# Fitting a nanobody to a Pseudomonas DUF3077 protein

A phenylalanine stands out on the helical surface of this target, a DUF3077 domain-containing protein from Pseudomonas: all three binding loops (CDRs) of the starting nanobody touch it. The structures here are computed rather than measured, so read every effect on binding as a prediction.

Target sequence: MYSQPRHYPPGASKRFALEQNQRLFDKAFALQHAAYEMLERSDLDAETFSHYQALKTKAHNQAREAIEHLQLVDRDIA

Starting nanobody: QVQLVESGGALVQPGGSLRLSCAASGFTSGNRYPRWYRQAPGKEREWVAGMLPSFGITSYEDSVKGRFTISRDDARNTVYLQMNSLKPEDTAVYYCNVYSRRSYWGQGTQVTVSS

Numbering is sequential along each chain and follows no antibody scheme. That phenylalanine, Phe25, forms a hydrophobic patch with the target's Phe29, Ile67 and Leu70. The binder covers it with Tyr33, Leu52, Phe55 and Tyr99, while its Arg35 and Tyr37 make polar contacts with target Asp74. All mutations are in the binder, and the starting nanobody is the first running best.

## 1. L52F and I57L

Problem: What happens when L52F puts a ring into CDR2 and I57L moves a side-chain branch nearby?

Solution: Predicted affinity falls sharply. In the running best, Leu52 lies against target Phe25 and Ile67, and binder Ile57 against target Arg64 and Ile67. The variant has no reliable pose. Both replacements are hydrophobic, which suggests that shape matters here as well as greasiness.

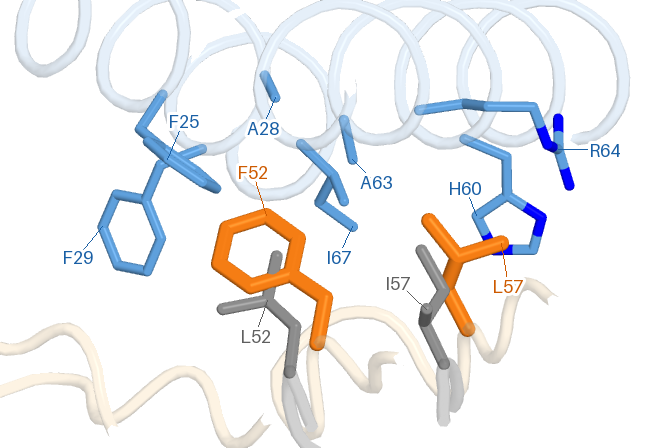
L52F and I57L near target Phe25, Arg64 and Ile67, with old side chains gray, new ones orange and target residues blue. Each close-up shows one of several predicted models, with close polar atoms joined by dashes; only those that persist from model to model count as bonds in the text.

## 2. L52N and F55L

Problem: How does CDR2 fare with a polar amide from L52N and a smaller hydrophobe from F55L?

Solution: The design ranks far worse and cannot be placed with confidence. The original Phe55 nestles among target Ala28, Phe29, Gln32, Ala59 and Ala63. Shrinking it while making position 52 polar plausibly leaves this surface poorly covered.

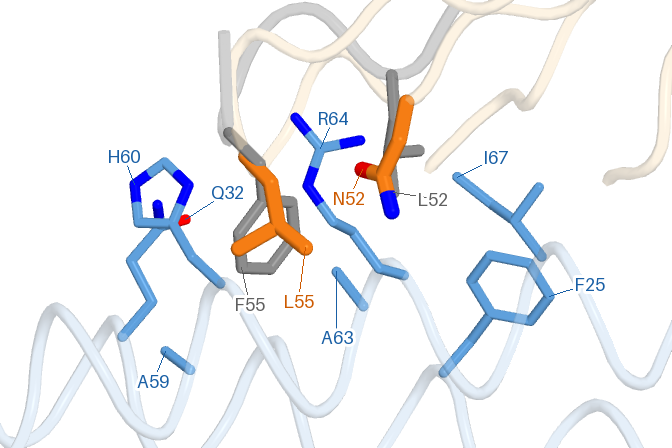
L52N and F55L with target Phe25, Gln32, Ala63 and Ile67.

## 3. N31S and Y33R

Problem: In CDR1, what follows from shortening one side chain with N31S and charging another with Y33R?

Solution: The pair is predicted to diminish binding greatly. Binder Asn31 normally touches target Phe29, and binder Tyr33 spans target Phe25, Ile67 and Leu70. No dependable pose emerges. Burying a charge on that patch is probably costly, though neither mutation is tested alone.

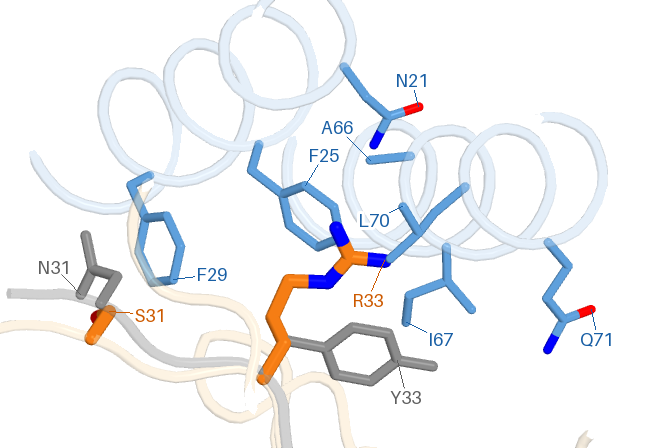
N31S and Y33R with target Phe25, Phe29, Ile67 and Leu70.

## 4. Y33W and F55L

Problem: What if Y33W enlarges the CDR1 ring while F55L removes the one in CDR2?

Solution: This design underperforms badly in silico. Both original rings rest on largely nonpolar surface, and extra bulk at one may not make up for less at the other. With the pose uncertain, the new contacts are unknown.

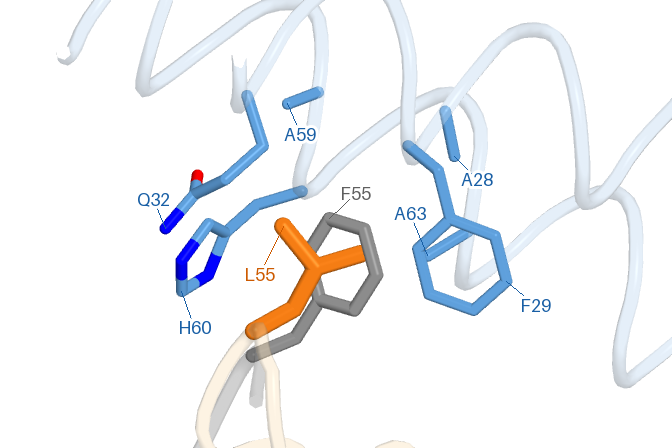
F55L among target Ala28, Phe29, Gln32, Ala59, His60 and Ala63.

## 5. F55N and S103W

Problem: How does a polar residue in CDR2, F55N, combine with a large aromatic in CDR3, S103W?

Solution: Predicted affinity falls steeply, and no convincing complex forms. Binder Ser103 only grazes target Leu18, whereas binder Phe55 is well surrounded. Losing the phenyl ring is therefore the likelier cause, although the tryptophan may contribute.

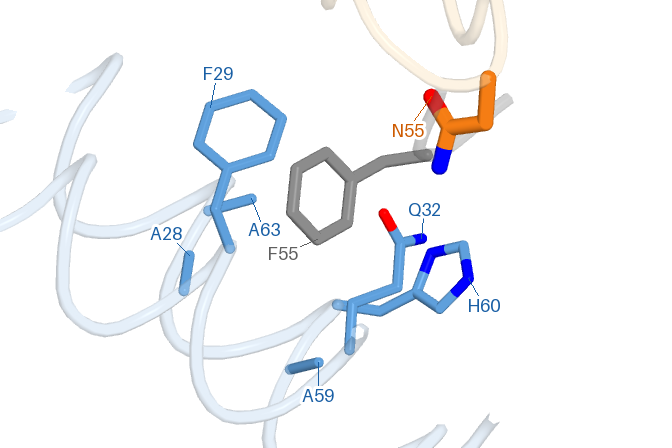
F55N with target Ala28, Phe29, Gln32 and Ala63.

## 6. P34L and S103E

Problem: What comes of replacing a CDR1 proline, P34L, and adding an acid to CDR3, S103E?

Solution: Predicted affinity rises, and this design becomes the running best. Glu103 rests against target Leu18, which serine hardly reaches, despite lying near the like charge of target Asp74. Leu34, like the proline, makes no lasting contact but might alter the loop's shape.

Elsewhere, binder Leu52 gains target Phe29, and binder Arg101 settles against target Glu19 and Gln22, while a backbone hydrogen bond between binder Phe55 and target His60 disappears. Broader packing may explain the gain, which belongs to the two mutations jointly.

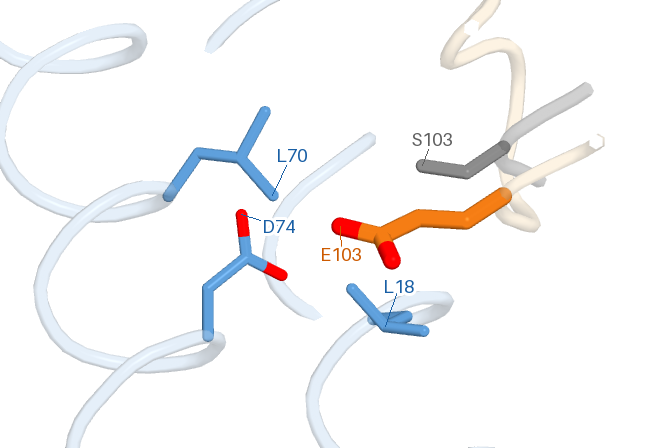
S103E beside target Leu18, Leu70 and Asp74.

## 7. R32K and T58I

Problem: What is the effect of exchanging positive residues in CDR1, R32K, and removing a CDR2 hydroxyl, T58I?

Solution: The design ranks about the same, so the running best stays. Neither position holds a steady contact before or after, which probably explains the tolerance in this pose.

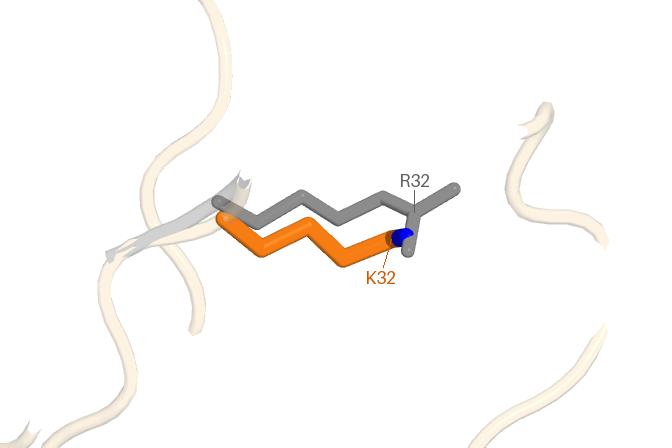
R32K, with no target residue close enough to draw.

## 8. S59L and Y99W

Problem: How do two larger side chains fare, S59L in CDR2 and Y99W in CDR3?

Solution: They are predicted to diminish binding severely. Tyr99 hydrogen-bonds to the backbone of target Leu18 and Gln22. Tryptophan still touches target Leu18, Phe25 and Leu70, but it lacks the hydroxyl and loses those bonds. Binder Leu52 also parts from target Phe25 and Phe29. Leu59 newly reaches target Ile67, apparently without compensating.

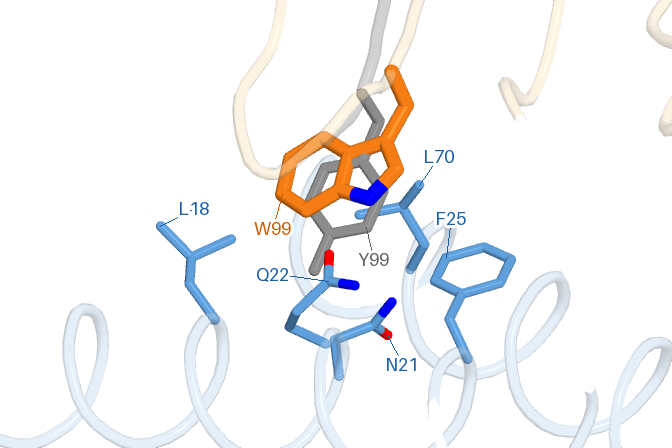
Y99W with target Leu18, Gln22, Phe25 and Leu70.

## 9. L52I and Y99W

Problem: What if Y99W is paired instead with L52I, an isomer swap in CDR2?

Solution: The result ranks far worse than the running best. Ile52 keeps leucine's partners, but the pose shifts and Trp99 touches only target Gln22. The salt bridge from binder Arg35 to target Asp74 also goes. Both Trp99 designs lack the tyrosine's hydrogen bonds, suggesting a shared cause.

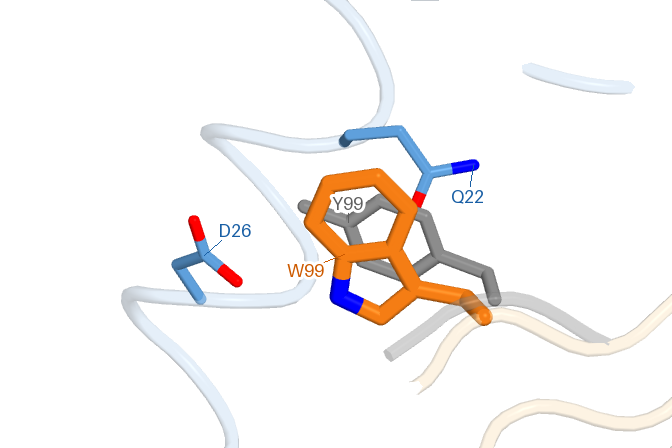
Y99W near target Gln22 and Asp26.

## 10. R32K and S59L

Problem: Where does a design stand that combines R32K in CDR1 with S59L in CDR2?

Solution: Predicted affinity is essentially unchanged, and neither mutation is kept. Lys32 stays clear of the target, while Leu59 adds a contact with target Ile67 to no evident benefit. Since S59L is tolerated here, Y99W is the probable liability in design 8.

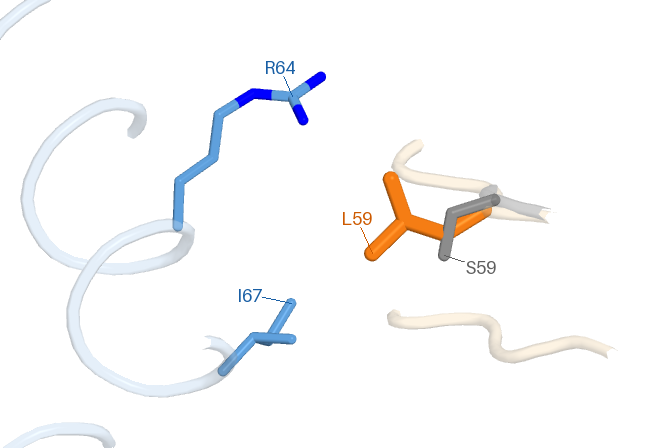
S59L beside target Arg64 and Ile67.

## 11. R32K and L52I

Problem: And what happens when R32K accompanies L52I?

Solution: The design underperforms in silico. Position 32 remains out of contact, and Ile52 meets target Phe25, Phe29 and Ile67 just as leucine does, but binder Ile57 loses target Ile67. R32K appears harmless in earlier pairs, so isoleucine's branch near the backbone may disturb neighboring packing in this particular pose.

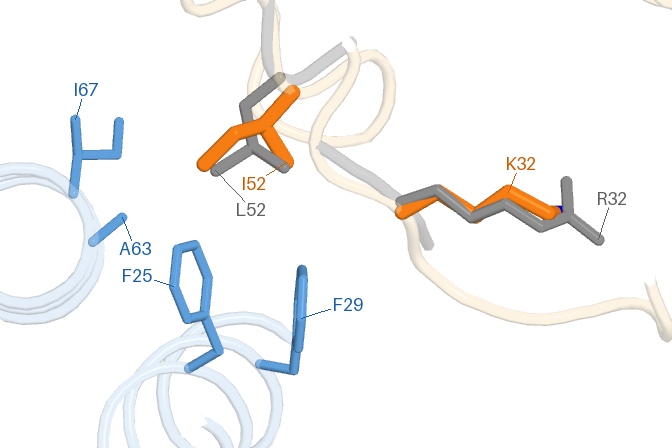
L52I and R32K with target Phe25, Phe29, Ala63 and Ile67.

## 12. R35V and F55S

Problem: How does the binder respond to two smaller side chains, R35V in CDR1 and F55S in CDR2?

Solution: Its predicted affinity falls a long way. In the running best, Arg35 lies on target Leu70 and pairs with target Asp74. The variant adopts a different pose, with Val35 on target Phe16 and Ser55 just brushing target Glu65. Losing the Phe55 ring may unseat the binder, though this pair cannot separate the two effects.

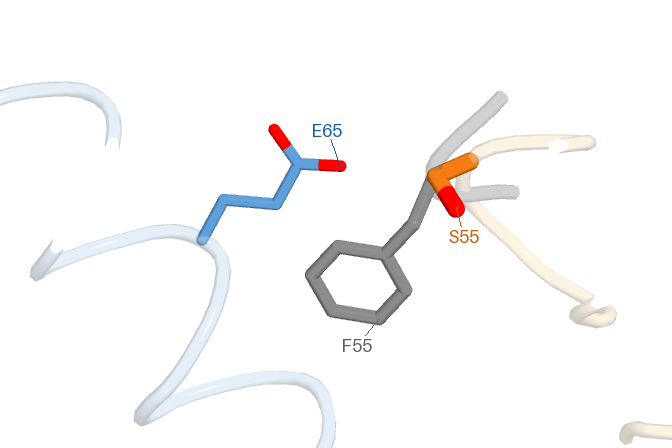
F55S near target Glu65.

## 13. N31E and R35D

Problem: What do two acids in CDR1, N31E and R35D, do?

Solution: They are predicted to diminish binding strongly, and the pose is unresolved. Asp35 would put a negative charge near target Asp74, where arginine offers a positive one, so repulsion is a reasonable guess. Glu31 may also suit target Phe29 less than the neutral asparagine does.

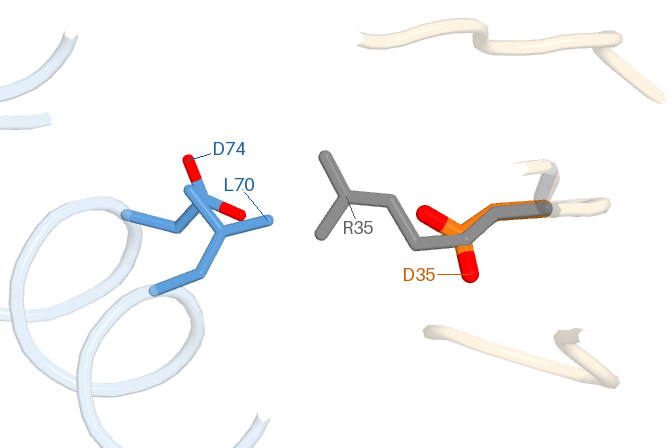
R35D with target Leu70 and Asp74.

## 14. I57V and R101N

Problem: What results from trimming CDR2 with I57V and removing a CDR3 charge with R101N?

Solution: The design ranks far worse, with no trustworthy placement. Ile57 ordinarily lies along target His60, Arg64 and Ile67, while binder Arg101 meets target Glu19 and Gln22 through packing and backbone hydrogen bonds. Shorter side chains could loosen both loops at once.

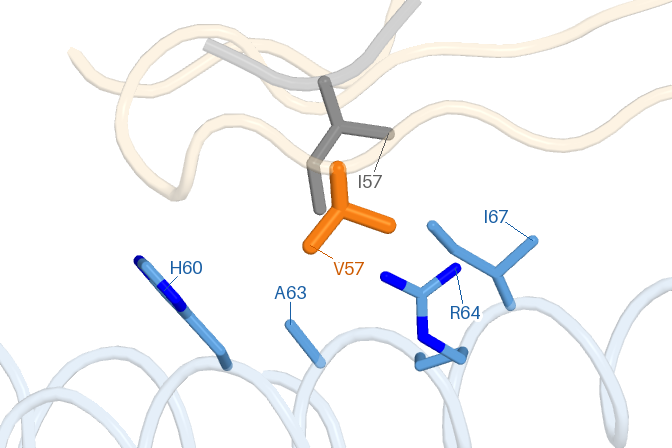
I57V beside target His60, Ala63, Arg64 and Ile67.

## 15. Y99R and R101G

Problem: What if CDR3 gains an arginine through Y99R and gives one up through R101G?

Solution: Predicted affinity falls heavily. In a shifted pose, Arg99 keeps a hydrogen bond to the backbone of target Leu18 and touches target Leu70, but loses target Gln22 and Phe25. Gly101 scarcely reaches target Gln22, and binder Glu103 leaves target Leu18. Thinner CDR3 packing is the likely cost.

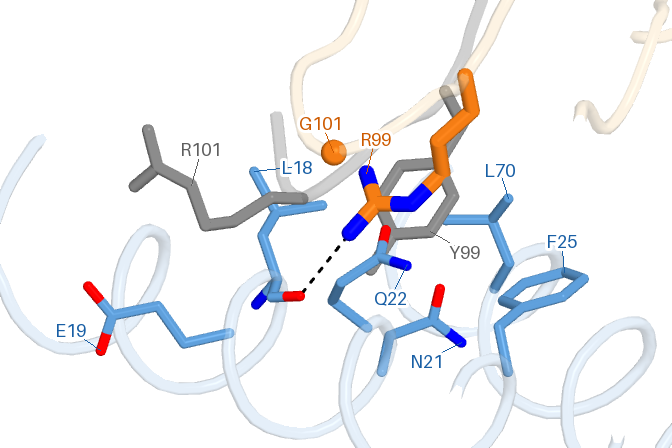
Y99R and R101G with target Leu18, Glu19, Gln22, Phe25 and Leu70.

## 16. Y33W and R102Q

Problem: How does Y33W in CDR1 fare alongside R102Q, which neutralizes a CDR3 residue?

Solution: It underperforms in silico by a wide margin. Trp33 retains the tyrosine's partners, target Phe25, Ile67 and Leu70, and Gln102 removes a positive charge near target Arg15 without making a steady contact. Binder Arg101 no longer rests on target Glu19, but the contacts do not explain so large a drop.

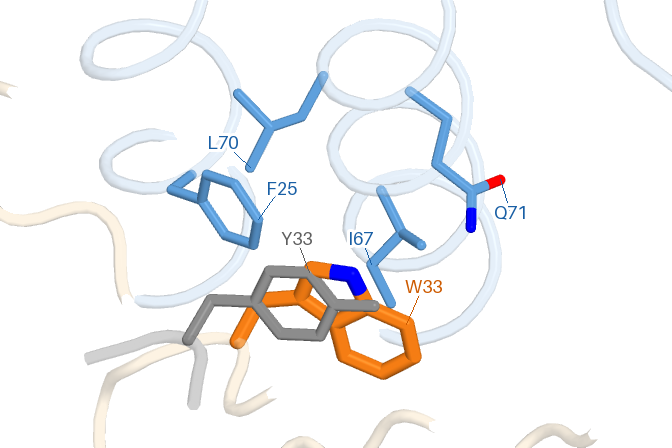
Y33W with target Phe25, Ile67, Leu70 and Gln71.

## 17. R35V and L52I

Problem: What happens when R35V in CDR1 meets L52I in CDR2?

Solution: Together they are predicted to boost binding, giving a new running best. Val35 gives up the salt bridge to target Asp74 and only skims target Leu70. The pose shifts, and Ile52 adds target Ala63 to leucine's partners. Binder Arg32, previously uninvolved, now lies across target Phe25 and Phe29 and forms a salt bridge with target Asp26.

In exchange, the binder's Asn31, Tyr33 and Tyr37 lose target Phe29, Ile67 and Asp74, respectively. Both mutations appear in earlier designs that rank worse, so context matters. Perhaps releasing Arg35, with Phe55 still present, allows a position that suits isoleucine.

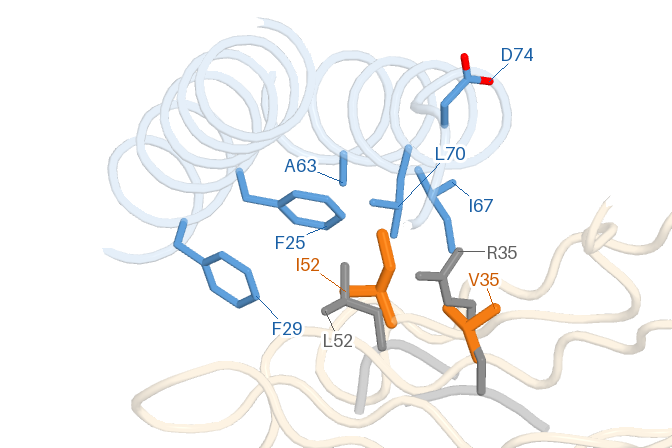
R35V and L52I with target Phe25, Phe29, Ala63, Ile67, Leu70 and Asp74.

## 18. R32M and S54G

Problem: What follows when R32M removes a CDR1 charge and S54G removes a CDR2 hydroxyl?

Solution: The design ranks far worse than the new running best and lacks a credible pose. Methionine cannot reproduce the salt bridge from Arg32 to target Asp26, nor glycine the side-chain hydrogen bond from Ser54 to target Gln32. Either loss could matter, as could glycine's flexibility.

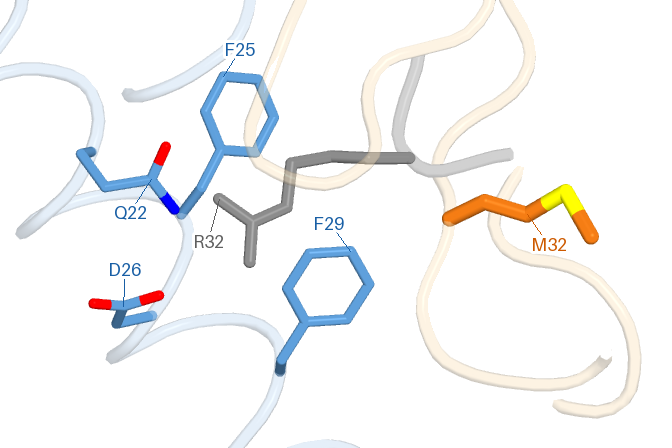
R32M with target Gln22, Phe25, Asp26 and Phe29.

## 19. Y33A and F55L

Problem: How do aliphatic side chains serve in place of rings, with Y33A in CDR1 and F55L in CDR2?

Solution: Predicted affinity falls sharply, and the running best stands. There, Tyr33 covers target Phe25 and Leu70, and binder Phe55 fills the space bounded by target Phe29, His60 and Ala63. The variant's placement is uncertain, but smaller side chains presumably leave gaps at both spots.

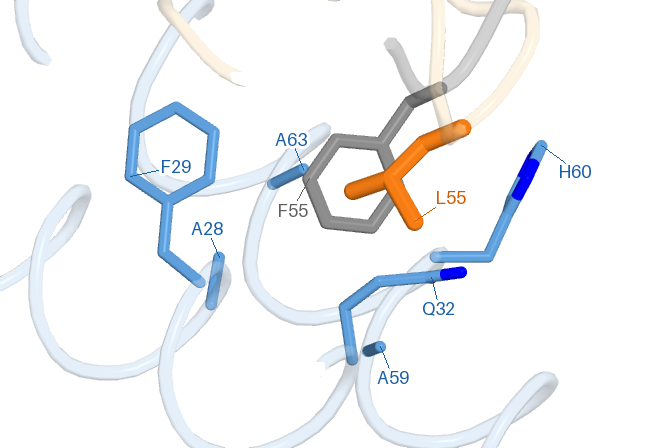
F55L amid target Ala28, Phe29, Gln32, Ala59, His60 and Ala63.

## What this target wants from a binder

The overall best is design 17, which carries P34L, R35V, L52I and S103E. It ranks far better than the starting nanobody, and its interface is modeled with confidence.

Final sequence: QVQLVESGGALVQPGGSLRLSCAASGFTSGNRYLVWYRQAPGKEREWVAGMIPSFGITSYEDSVKGRFTISRDDARNTVYLQMNSLKPEDTAVYYCNVYSRREYWGQGTQVTVSS

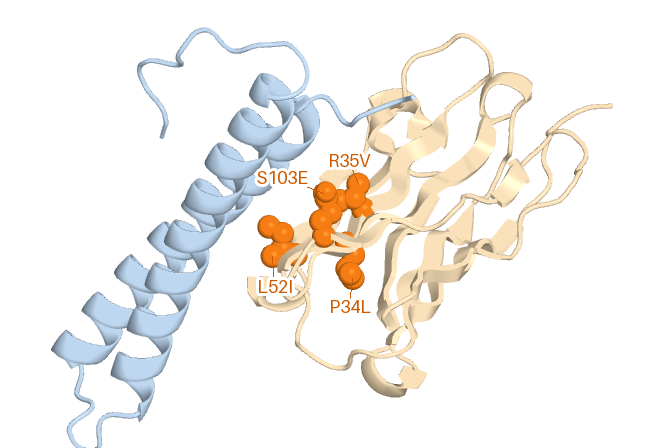
The final complex, with the target pale blue, the binder pale orange and side chains that differ from the start as orange spheres.

The predictions favor closely fitted hydrophobic cover for the target's helices. In the binder, that means phenylalanine at 55, tyrosine at 33 against target Phe25 and Leu70, and branched aliphatic residues at 52 and 57. Isoleucine at 52 is favored only in company with Val35.

Around this core, the best model pairs binder Arg32 with target Asp26, binder Ser54 with target Gln32, and binder Glu103 with target Arg75. The framework contributes too: its Trp47 meets target Ile67, Leu70 and Gln71, its Tyr37 and Trp105 meet target Arg75, and its Gln39 and Arg45 meet target Ile77. Tyrosine remains the favored residue at binder position 99, although in the final pose it touches only target Gln22.

Because mutations come in pairs, the warnings are inferences. The predictions disfavor designs that shrink binder Phe55, replace Tyr33 or Tyr99, shorten Arg101, make position 52 polar or aromatic, or put acids at 31 and 35. They also favor judging each position in its current pose, since a residue with no contact in one design can sit in the interface of the next.